Researcher: A tryptophan just ahead of a pair of cysteines marks the site on our target, a glutaredoxin family protein from a Lentisphaerota bacterium. The binder is an antibody Fv.

The target sequence: MTWQDLSRHRLVVYSTTWCPDCHRLKRVFQGRGVAFTEIDIDADAAAAERLQKATGRTAIPFVQIDDAGMIRGWHEGEPGRFSETRFLEEAEALLKGVGKA

The starting design: VH: DVQLQESGPSLVKPSQTLSLTCSVTGDSRGSLLWSWIRKFPGNRLEYMGYVFYSGTTVYNPSLKSRISITRDTSKNQYYLDLNSVTTEDTATYYCANLPYRYWGQGTLVTVSA VL: DIVLTQSPATLSVTPGNSVSLSCRASQSIGSHLHWYQQKSHESPRLLIKYASTRVSGIPSRFSGSGSGTDFTLSINSVETEDFGMYFCQQTGDLLFTFGGGTKLEIK

Predicted starting complex, target first:
């Protein structure tokens, strides 16, 4: 899966302003020309509840892809570093799960 | 509820490293980041930096060459190291979480020869 | 850095009167502005989050308003327990900052 492939989907980023991983994810999307909308979980309590119900936590960022579900927008390890390869692999896996059903 | 307690030395000599520990007890599973803040004489507050639940850190640029914030999630402890201190680093040091409802009681650190 | 300028530095008030405290940001921070009270020998206490949302347990005489760059904390009918320092703090950017504070004291 390429960034061009991903950009053809509807992306919703669950985020807030004080989230460093959220800022990094958005910079990656912007640098790759990937459009997205944002939901600020500090401003939208219902969205925060939906996020917790869907993922079992209030961690951010998460990226909803179409109606297929959500994937995490961060990877543990080095401070602040987003793995584009792992993100695209997780996005592809999510989308393939929907296609196989 | 969450409780935070700062611990460490109350007196540090110039040029040494100031090392503080924040010990967290209670249900902290809803907390996303852990901050260090200091209050100077004269009531000025300065945000020093924080560590996000993912391990990502953000530091005040005025401190970034001297500051390190680390954690041991198994002990539920968060650490501040501030290198090469001067008397201008004399302050009351607090740890706090997000949401910023929970703060430690603060610990006064004096930097003096 | 986003600079928060609080005014006045000191506000003297007779209990029972109402007051307004100002916080101005050097650039727009939307509604990502929070208000704290700090009394002598105590840790800061969060009063208002997100410009206008009163934290659970905070008396209704406290209210916040504003967005963008200009924010106000209002205290209707000040009580003797309200005297102390008040700080604004922003989370509109990754680098958080505090205002210089307003001291609320008895007239």
């Amino acid at each position: 899966m390429t960034w061009q492939d991903l950009s053809r989907h509807r992306l919703v980023v669950y985020s807030t302003t004080w989230c460093p991983d959220c800022h990094r994810l958005k910079r990656v999307f912007q640098g790759r020309g990937v459009a997205f909308t944002e939901i600020d979980i500090d401003a939208d309590a219902a969205a925060a509840e939906r996020l917790q119900k869907a993922t079992g936590r209030t961690a951010i960022p998460f990226v909803q892809i179409d109606d297929a579900g959500m994937i995490r927008g961060w990877h543990e390890g080095e401070p602040g570093r987003f793995s584009e390869t792992r993100f695209l692999e997780e996005a592809e896996a999510l989308l393939k799960g929907v296609g196989k059903a | 509820d969450v409780q935070l307690q700062e611990s460490g030395p109350s007196l540090v000599k110039p040029s040494q490293t100031l090392s503080l520990t924040c010990s967290v007890t209670g249900d902290s599973r809803g907390s996303l980041l852990w901050s260090w803040i200091r209050k100077f004489p004269g009531n000025r507050l300065e945000y020093m930096g924080y560590v996000f639940y993912s391990g990502t850190t953000v530091y005040n640029p005025s401190l970034k060459s001297r500051i390190s914030i680390t954690r041991d999630t198994s002990k539920n402890q968060y650490y501040l190291d501030l290198n090469s201190v001067t008397t201008e680093d004399t302050a009351t040091y607090y740890c706090a979480n997000l949401p910023y409802r929970y703060w430690g009681q603060g610990t006064l650190v004096t930097v003096s020869a | 850095d986003i600079v928060l300028t609080q005014s006045p530095a000191t506000l003297s008030v007779t209990p029972g009167n109402s007051v307004s405290l100002s916080c101005r940001a050097s650039q727009s921070i939307g509604s990502h502005l929070h208000w704290y009270q700090q009394k002598s020998h105590e840790s800061p206490r969060l009063l208002i989050k997100y410009a206008s949302t009163r934290v659970s347990g905070i008396p209704s005489r406290f209210s916040g308003s504003g967005s963008g760059t200009d924010f106000t904390l209002s205290i209707n009918s000040v009580e003797t327990e309200d005297f102390g320092m008040y700080f604004c703090q922003q989370t509109g950017d990754l680098l958080f900052t505090f205002g210089g504070g307003t001291k609320l004291e008895i007239k």

Modeller: Nothing here is measured; structures and binding effects alike are predictions. Numbering is sequential along each chain. HC and LC mark the binder's heavy and light chains, and unprefixed residues are the target's. Initially, that tryptophan, W18, lies against HC L32, HC L33, HC F52, HC L98, LC T91, LC L94 and LC F96.

Researcher: How does the HC G55Y mutant fare against the starting design?

Modeller: About equally, by prediction. This CDR-H2 position only grazes P79 as glycine or tyrosine, so the ring finds little to hold. The start remains the current lead.

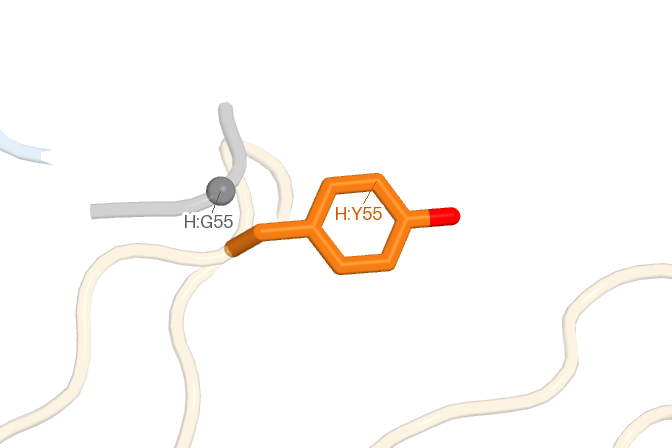
HC G55Y, old side chain gray and new orange, with no target residue (blue in other close-ups) near enough to draw. Only one of the repeated predictions is pictured each time, with dashes for its possible hydrogen bonds; some don't hold up in repeat predictions, and the text doesn't count them.

Researcher: Does LC L94I do anything to binding?

Modeller: Not really, it's predicted to be neutral. In CDR-L3, leucine touches W18, C19, P20 and H23. Isoleucine, similarly sized and nonpolar, keeps all but C19, while LC H32 picks up contact with D42.

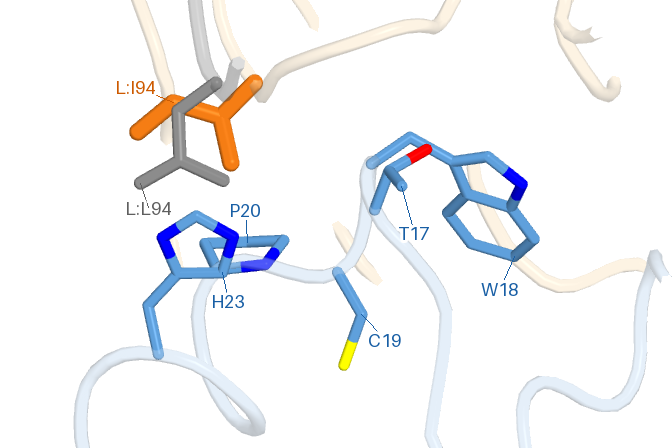
LC L94I with target T17, W18, C19, P20 and H23.

Researcher: Does HC T56S with LC T91I bind more tightly than the current lead?

Modeller: No, modelled binding is essentially unchanged. Serine in CDR-H2 retains a hydroxyl, the hydrogen bond to D21 and the P20 contact. Isoleucine in CDR-L3 still meets W18, and its bond to T17 uses the binder's backbone.

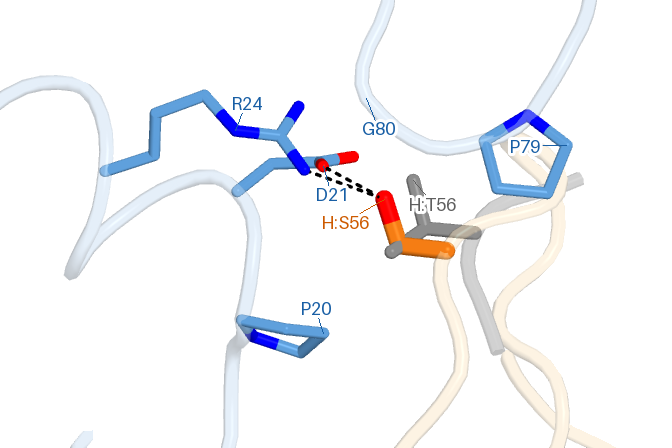
HC T56S with target P20, D21 and R24.

Researcher: What follows from HC L32D with LC T91V?

Modeller: Decline, as predicted. The CDR-H1 leucine covers W18 and I60, but aspartate reaches only W18, and HC Y53 loses W74. Valine preserves threonine's contacts. A charge against nonpolar surface is the likelier culprit, though neither substitution appears alone.

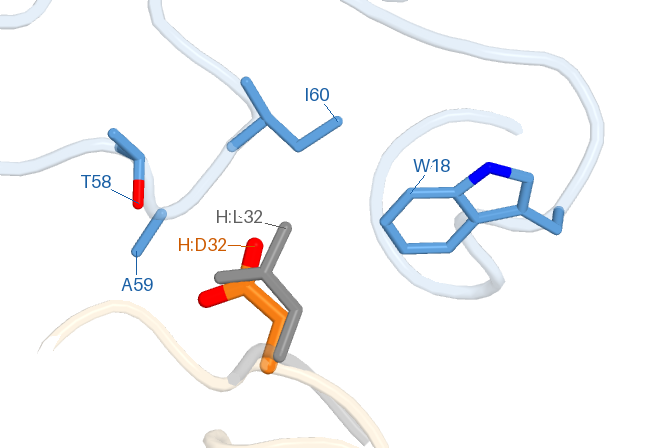
HC L32D with target W18, T58, A59 and I60.

Researcher: What happens if we go with LC T91L?

Modeller: Computed binding is roughly unchanged. The backbone bond to T17 and the W18 contact persist, suggesting threonine's hydroxyl is dispensable. LC H32 adds a hydrogen bond to D42 without evident benefit.

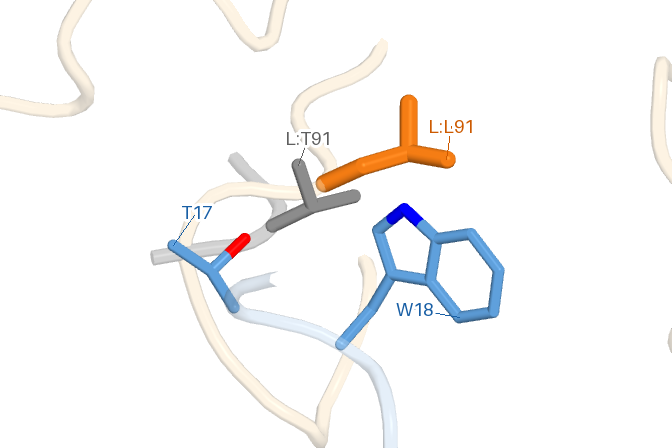
LC T91L with target T17 and W18.

Researcher: How does LC L94Q compare with the current lead?

Modeller: It fares worse in the prediction. Glutamine hydrogen-bonds to H23 but gives up C19, and HC L98 leaves W18. Isoleucine loses C19 harmlessly, so the cost may come from putting a polar amide beside W18 and P20.

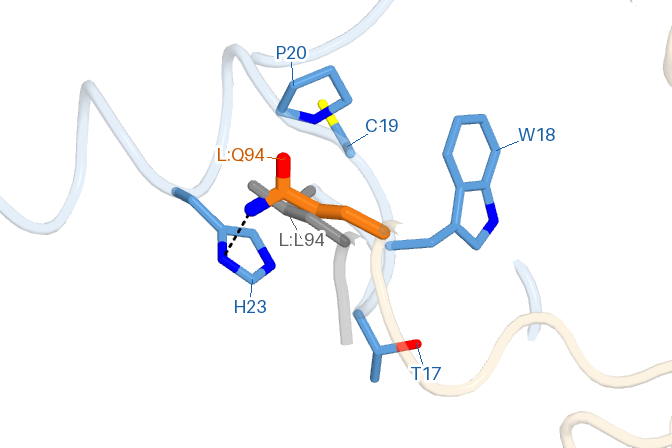
LC L94Q with target W18, C19, P20 and H23.

Researcher: Does LC L94F affect binding at all?

Modeller: Yes, it's expected to weaken it. The mutant cannot be placed reliably, so its contacts are unknown. A rigid ring may be too bulky for leucine's place against W18, P20 and H23.

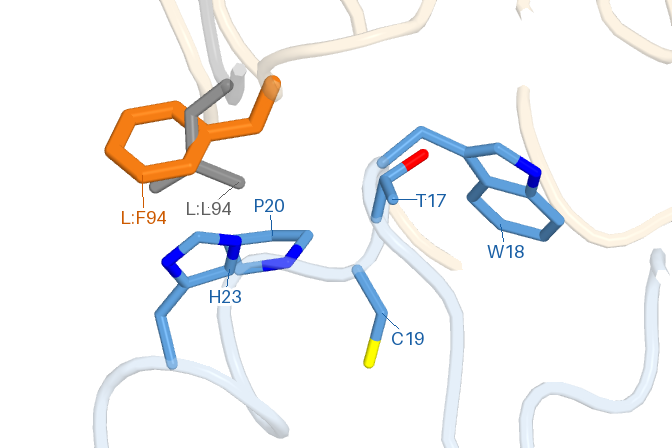
LC L94F with target W18, C19, P20 and H23.

Researcher: Is binding tighter with HC T57W and LC H32N?

Modeller: No, it's predicted to be weaker. HC position 57, in CDR-H2, makes no lasting contact either way. In CDR-L1, asparagine trades histidine's hydrogen bond to D40 for one to T17. HC P99 gains W18, but HC Y50 and LC L94 lose it, and HC Y53 loses W74. Either substitution could be responsible.

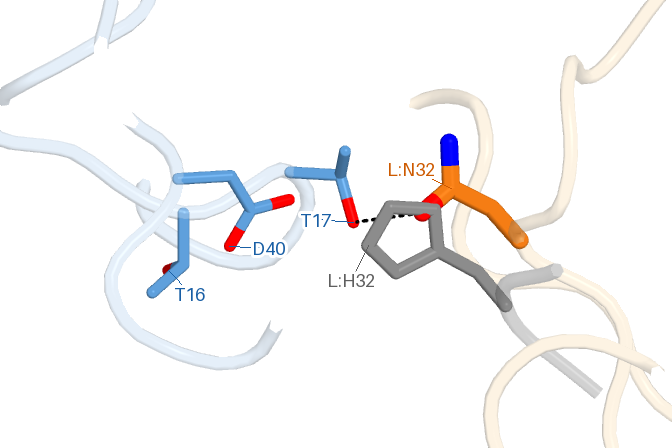
LC H32N with target T16, T17 and D40.

Researcher: A verdict on HC L33Y with HC Y50F?

Modeller: Decline, computationally. HC L33 in CDR-H1 normally rests against W18, and HC Y50 in CDR-H2 hydrogen-bonds to the W18 backbone. The pair adds bulk and removes that hydroxyl, but without a dependable structure the cause stays open.

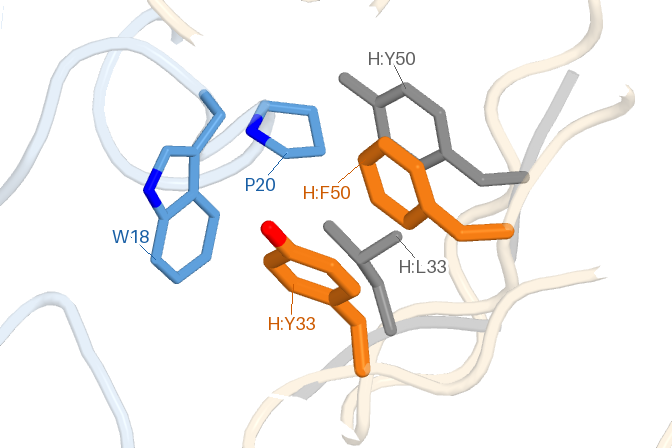
HC L33Y and HC Y50F with target W18 and P20.

Researcher: What happens with LC H32K?

Modeller: Predicted binding improves. Lysine keeps the T17 contact, reaches D42 and replaces the hydrogen bond to D40 with a salt bridge. A long, positive side chain appears to suit this acidic patch. This mutant becomes the current lead.

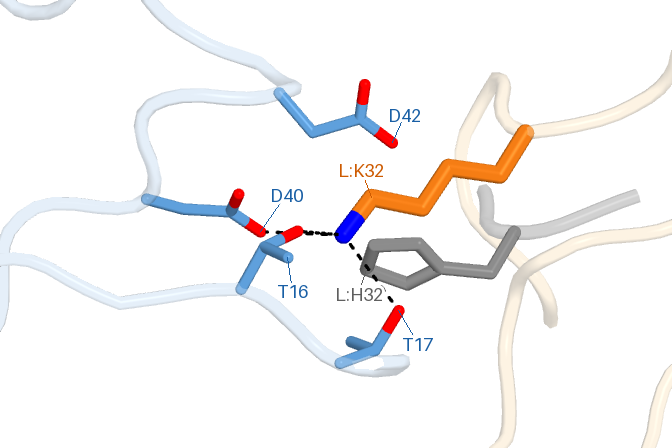
LC H32K with target T16, T17, D40 and D42.

Researcher: How does HC L33M with LC K32D fare against that lead?

Modeller: Worse, in the model. Methionine still touches W18, but aspartate forfeits the D40 salt bridge and is probably repelled by the patch. HC Y50 and HC Y53 also lose their bonds to the target backbone. A new bridge from LC K49 to D42 doesn't rescue the pair.

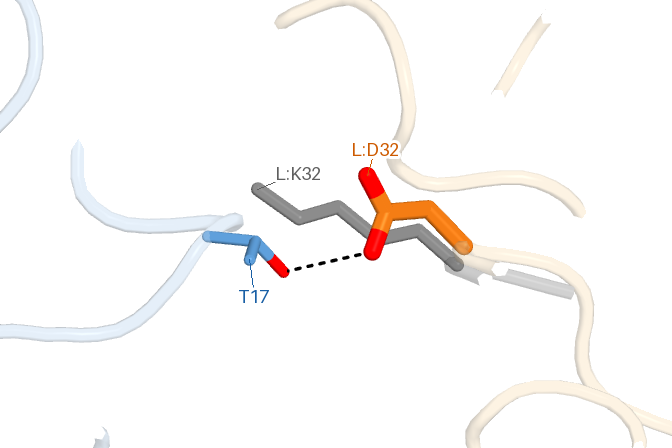
LC K32D with target T17, the old binder overlaid on the new pose.

Researcher: Do HC G55W and LC K32Y together do anything?

Modeller: Yes, they weaken modelled binding. Tryptophan merely brushes P79. Tyrosine hydrogen-bonds to D40 but cannot form a salt bridge, and LC T91 loses W18. The missing charge plausibly matters, though it isn't isolated here.

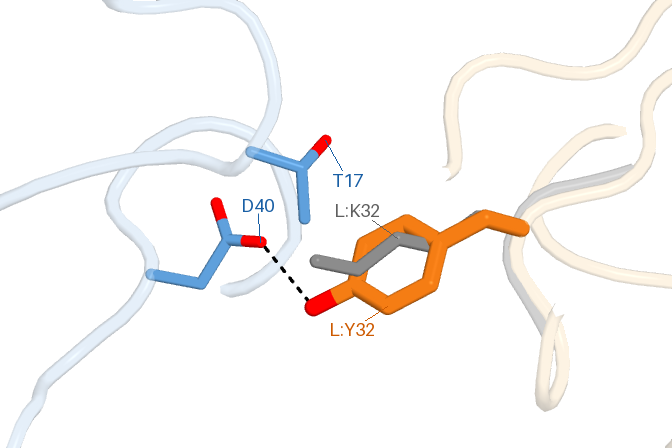
LC K32Y with target T17 and D40, the old binder overlaid on the new pose.

Researcher: Does HC F52R with LC L94T bind more tightly?

Modeller: No, predicted binding is far weaker, and no trustworthy arrangement emerges. HC F52 in CDR-H2 spans W18, C19, P20 and D21, and LC L94 shares much of that surface. Charged and small polar replacements probably strip away its nonpolar cover, in unknown shares.

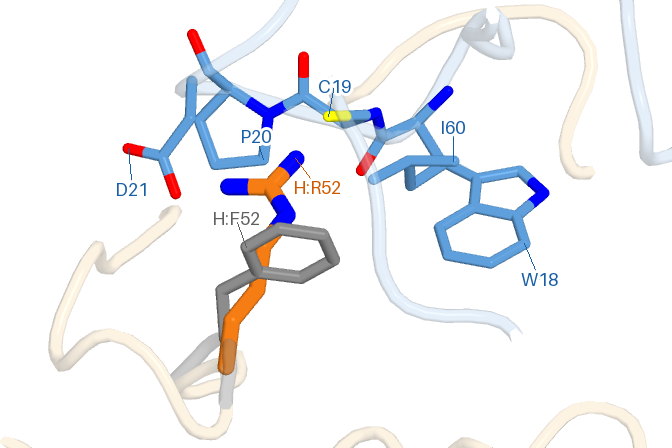
HC F52R overlaid on the earlier design's pose, with target W18, C19, P20, D21 and I60.

Researcher: And HC Y53F?

Modeller: Improvement, by prediction. This CDR-H2 ring stays against A59 and W74 but loses I60, including the hydrogen bond to its backbone. Meanwhile HC Y50 gains P20, and LC K32 forms a salt bridge with D42. A plain ring may settle better on this nonpolar patch, though the contacts don't fully explain it. The substitution joins the current lead.

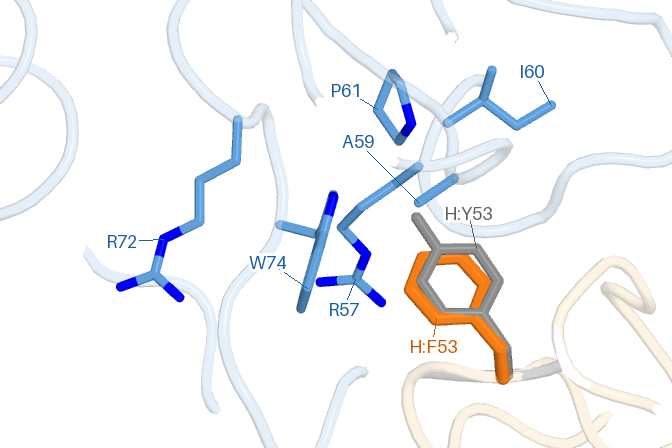
HC Y53F with target A59, I60 and W74.

Researcher: What if we go with HC G30H and HC L98G?

Modeller: Computed binding improves. Histidine in CDR-H1 rests against T58, which glycine only skims. HC position 98 in CDR-H3 has no stable contact in either the lead or the mutant, but HC P99 now meets W18, and HC Y100 touches and hydrogen-bonds to D42. Glycine may let the loop adjust. LC K32 loses its T16 bond and D42 bridge, and HC Y50 loses P20. Both substitutions carry forward, and their credit can't be separated.

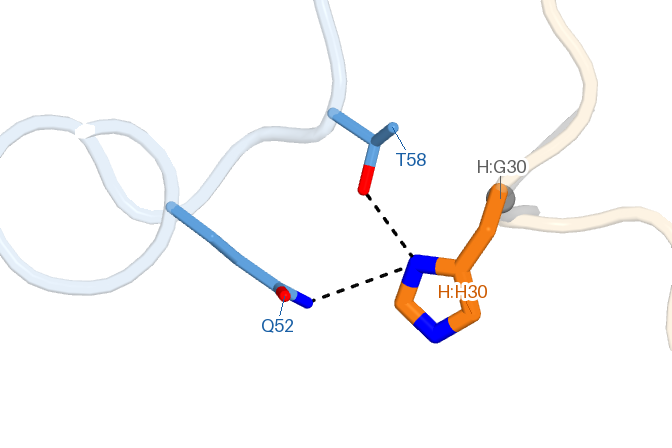
HC G30H with target Q52 and T58.

Researcher: How does HC Y100E fare against the current lead?

Modeller: About equally, as modelled. Glutamate gives up tyrosine's hold on D42, but LC K32 regains its bonds to D42 and T16, and HC S54 adds a backbone bond with G77. These may compensate. The lead keeps tyrosine.

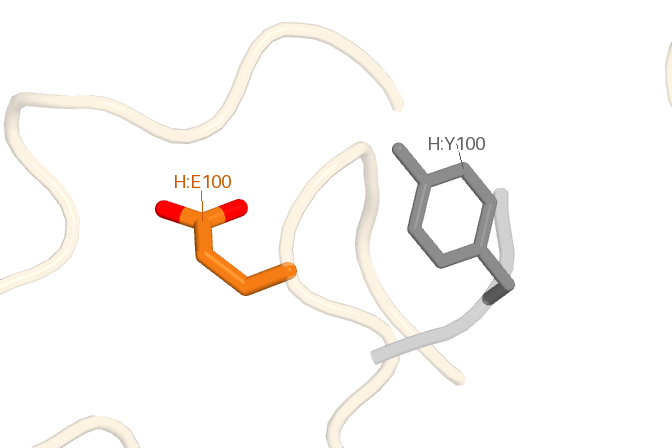
HC Y100E, the old binder overlaid on the new pose, with no target residue near enough to draw.

Researcher: Does HC Y50F alone do anything?

Modeller: Not really, it's predicted neutral and isn't kept. The bond to the W18 backbone gives way to contact with P20, and HC F52 loses I60. The hydroxyl seems dispensable, which points toward HC L33Y in the earlier pair, although the background differs.

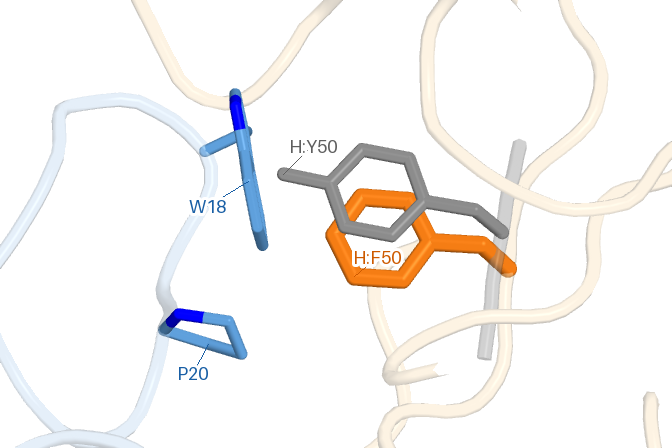
HC Y50F with target W18 and P20.

Researcher: Which design comes out best overall?

Modeller: The one carrying LC H32K, HC Y53F, HC G30H and HC L98G. It is predicted to bind far better than the start, with a confidently modelled interface.

Its sequence: VH: DVQLQESGPSLVKPSQTLSLTCSVTGDSRHSLLWSWIRKFPGNRLEYMGYVFFSGTTVYNPSLKSRISITRDTSKNQYYLDLNSVTTEDTATYYCANGPYRYWGQGTLVTVSA VL: DIVLTQSPATLSVTPGNSVSLSCRASQSIGSKLHWYQQKSHESPRLLIKYASTRVSGIPSRFSGSGSGTDFTLSINSVETEDFGMYFCQQTGDLLFTFGGGTKLEIK

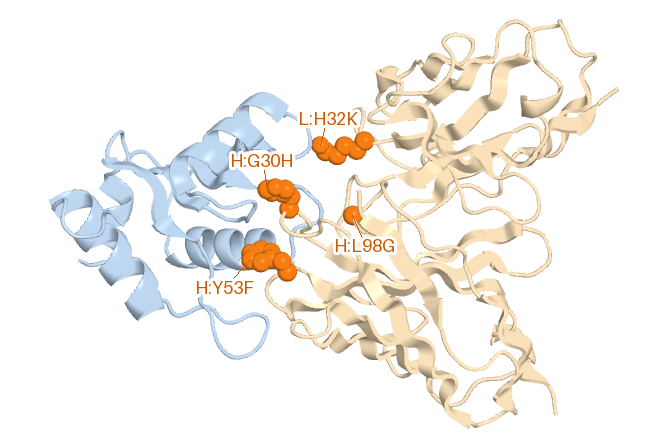
The final complex, target pale blue and binder pale orange, with side chains that differ from the start as orange spheres.

Researcher: So what does this target want from a binder?

Modeller: The predictions favor nonpolar cover around W18 and P20, supplied by HC L32, HC L33, HC F52, HC P99, LC F96 and leucine or isoleucine at LC 94. They favor lysine at LC 32 facing D40, and phenylalanine at HC 53 against A59 and W74. Histidine at HC 30 and glycine at HC 98 help as a pair. Small hydroxyl side chains at HC 54 and HC 56 bond to D21, while LC 91 tolerates leucine or isoleucine.

They disfavor glutamine or phenylalanine at LC 94. Judging from paired substitutions only, also avoid aspartate at HC 32, tyrosine at HC 33, losing the positive charge at LC 32 and, above all, making HC 52 and LC 94 polar together.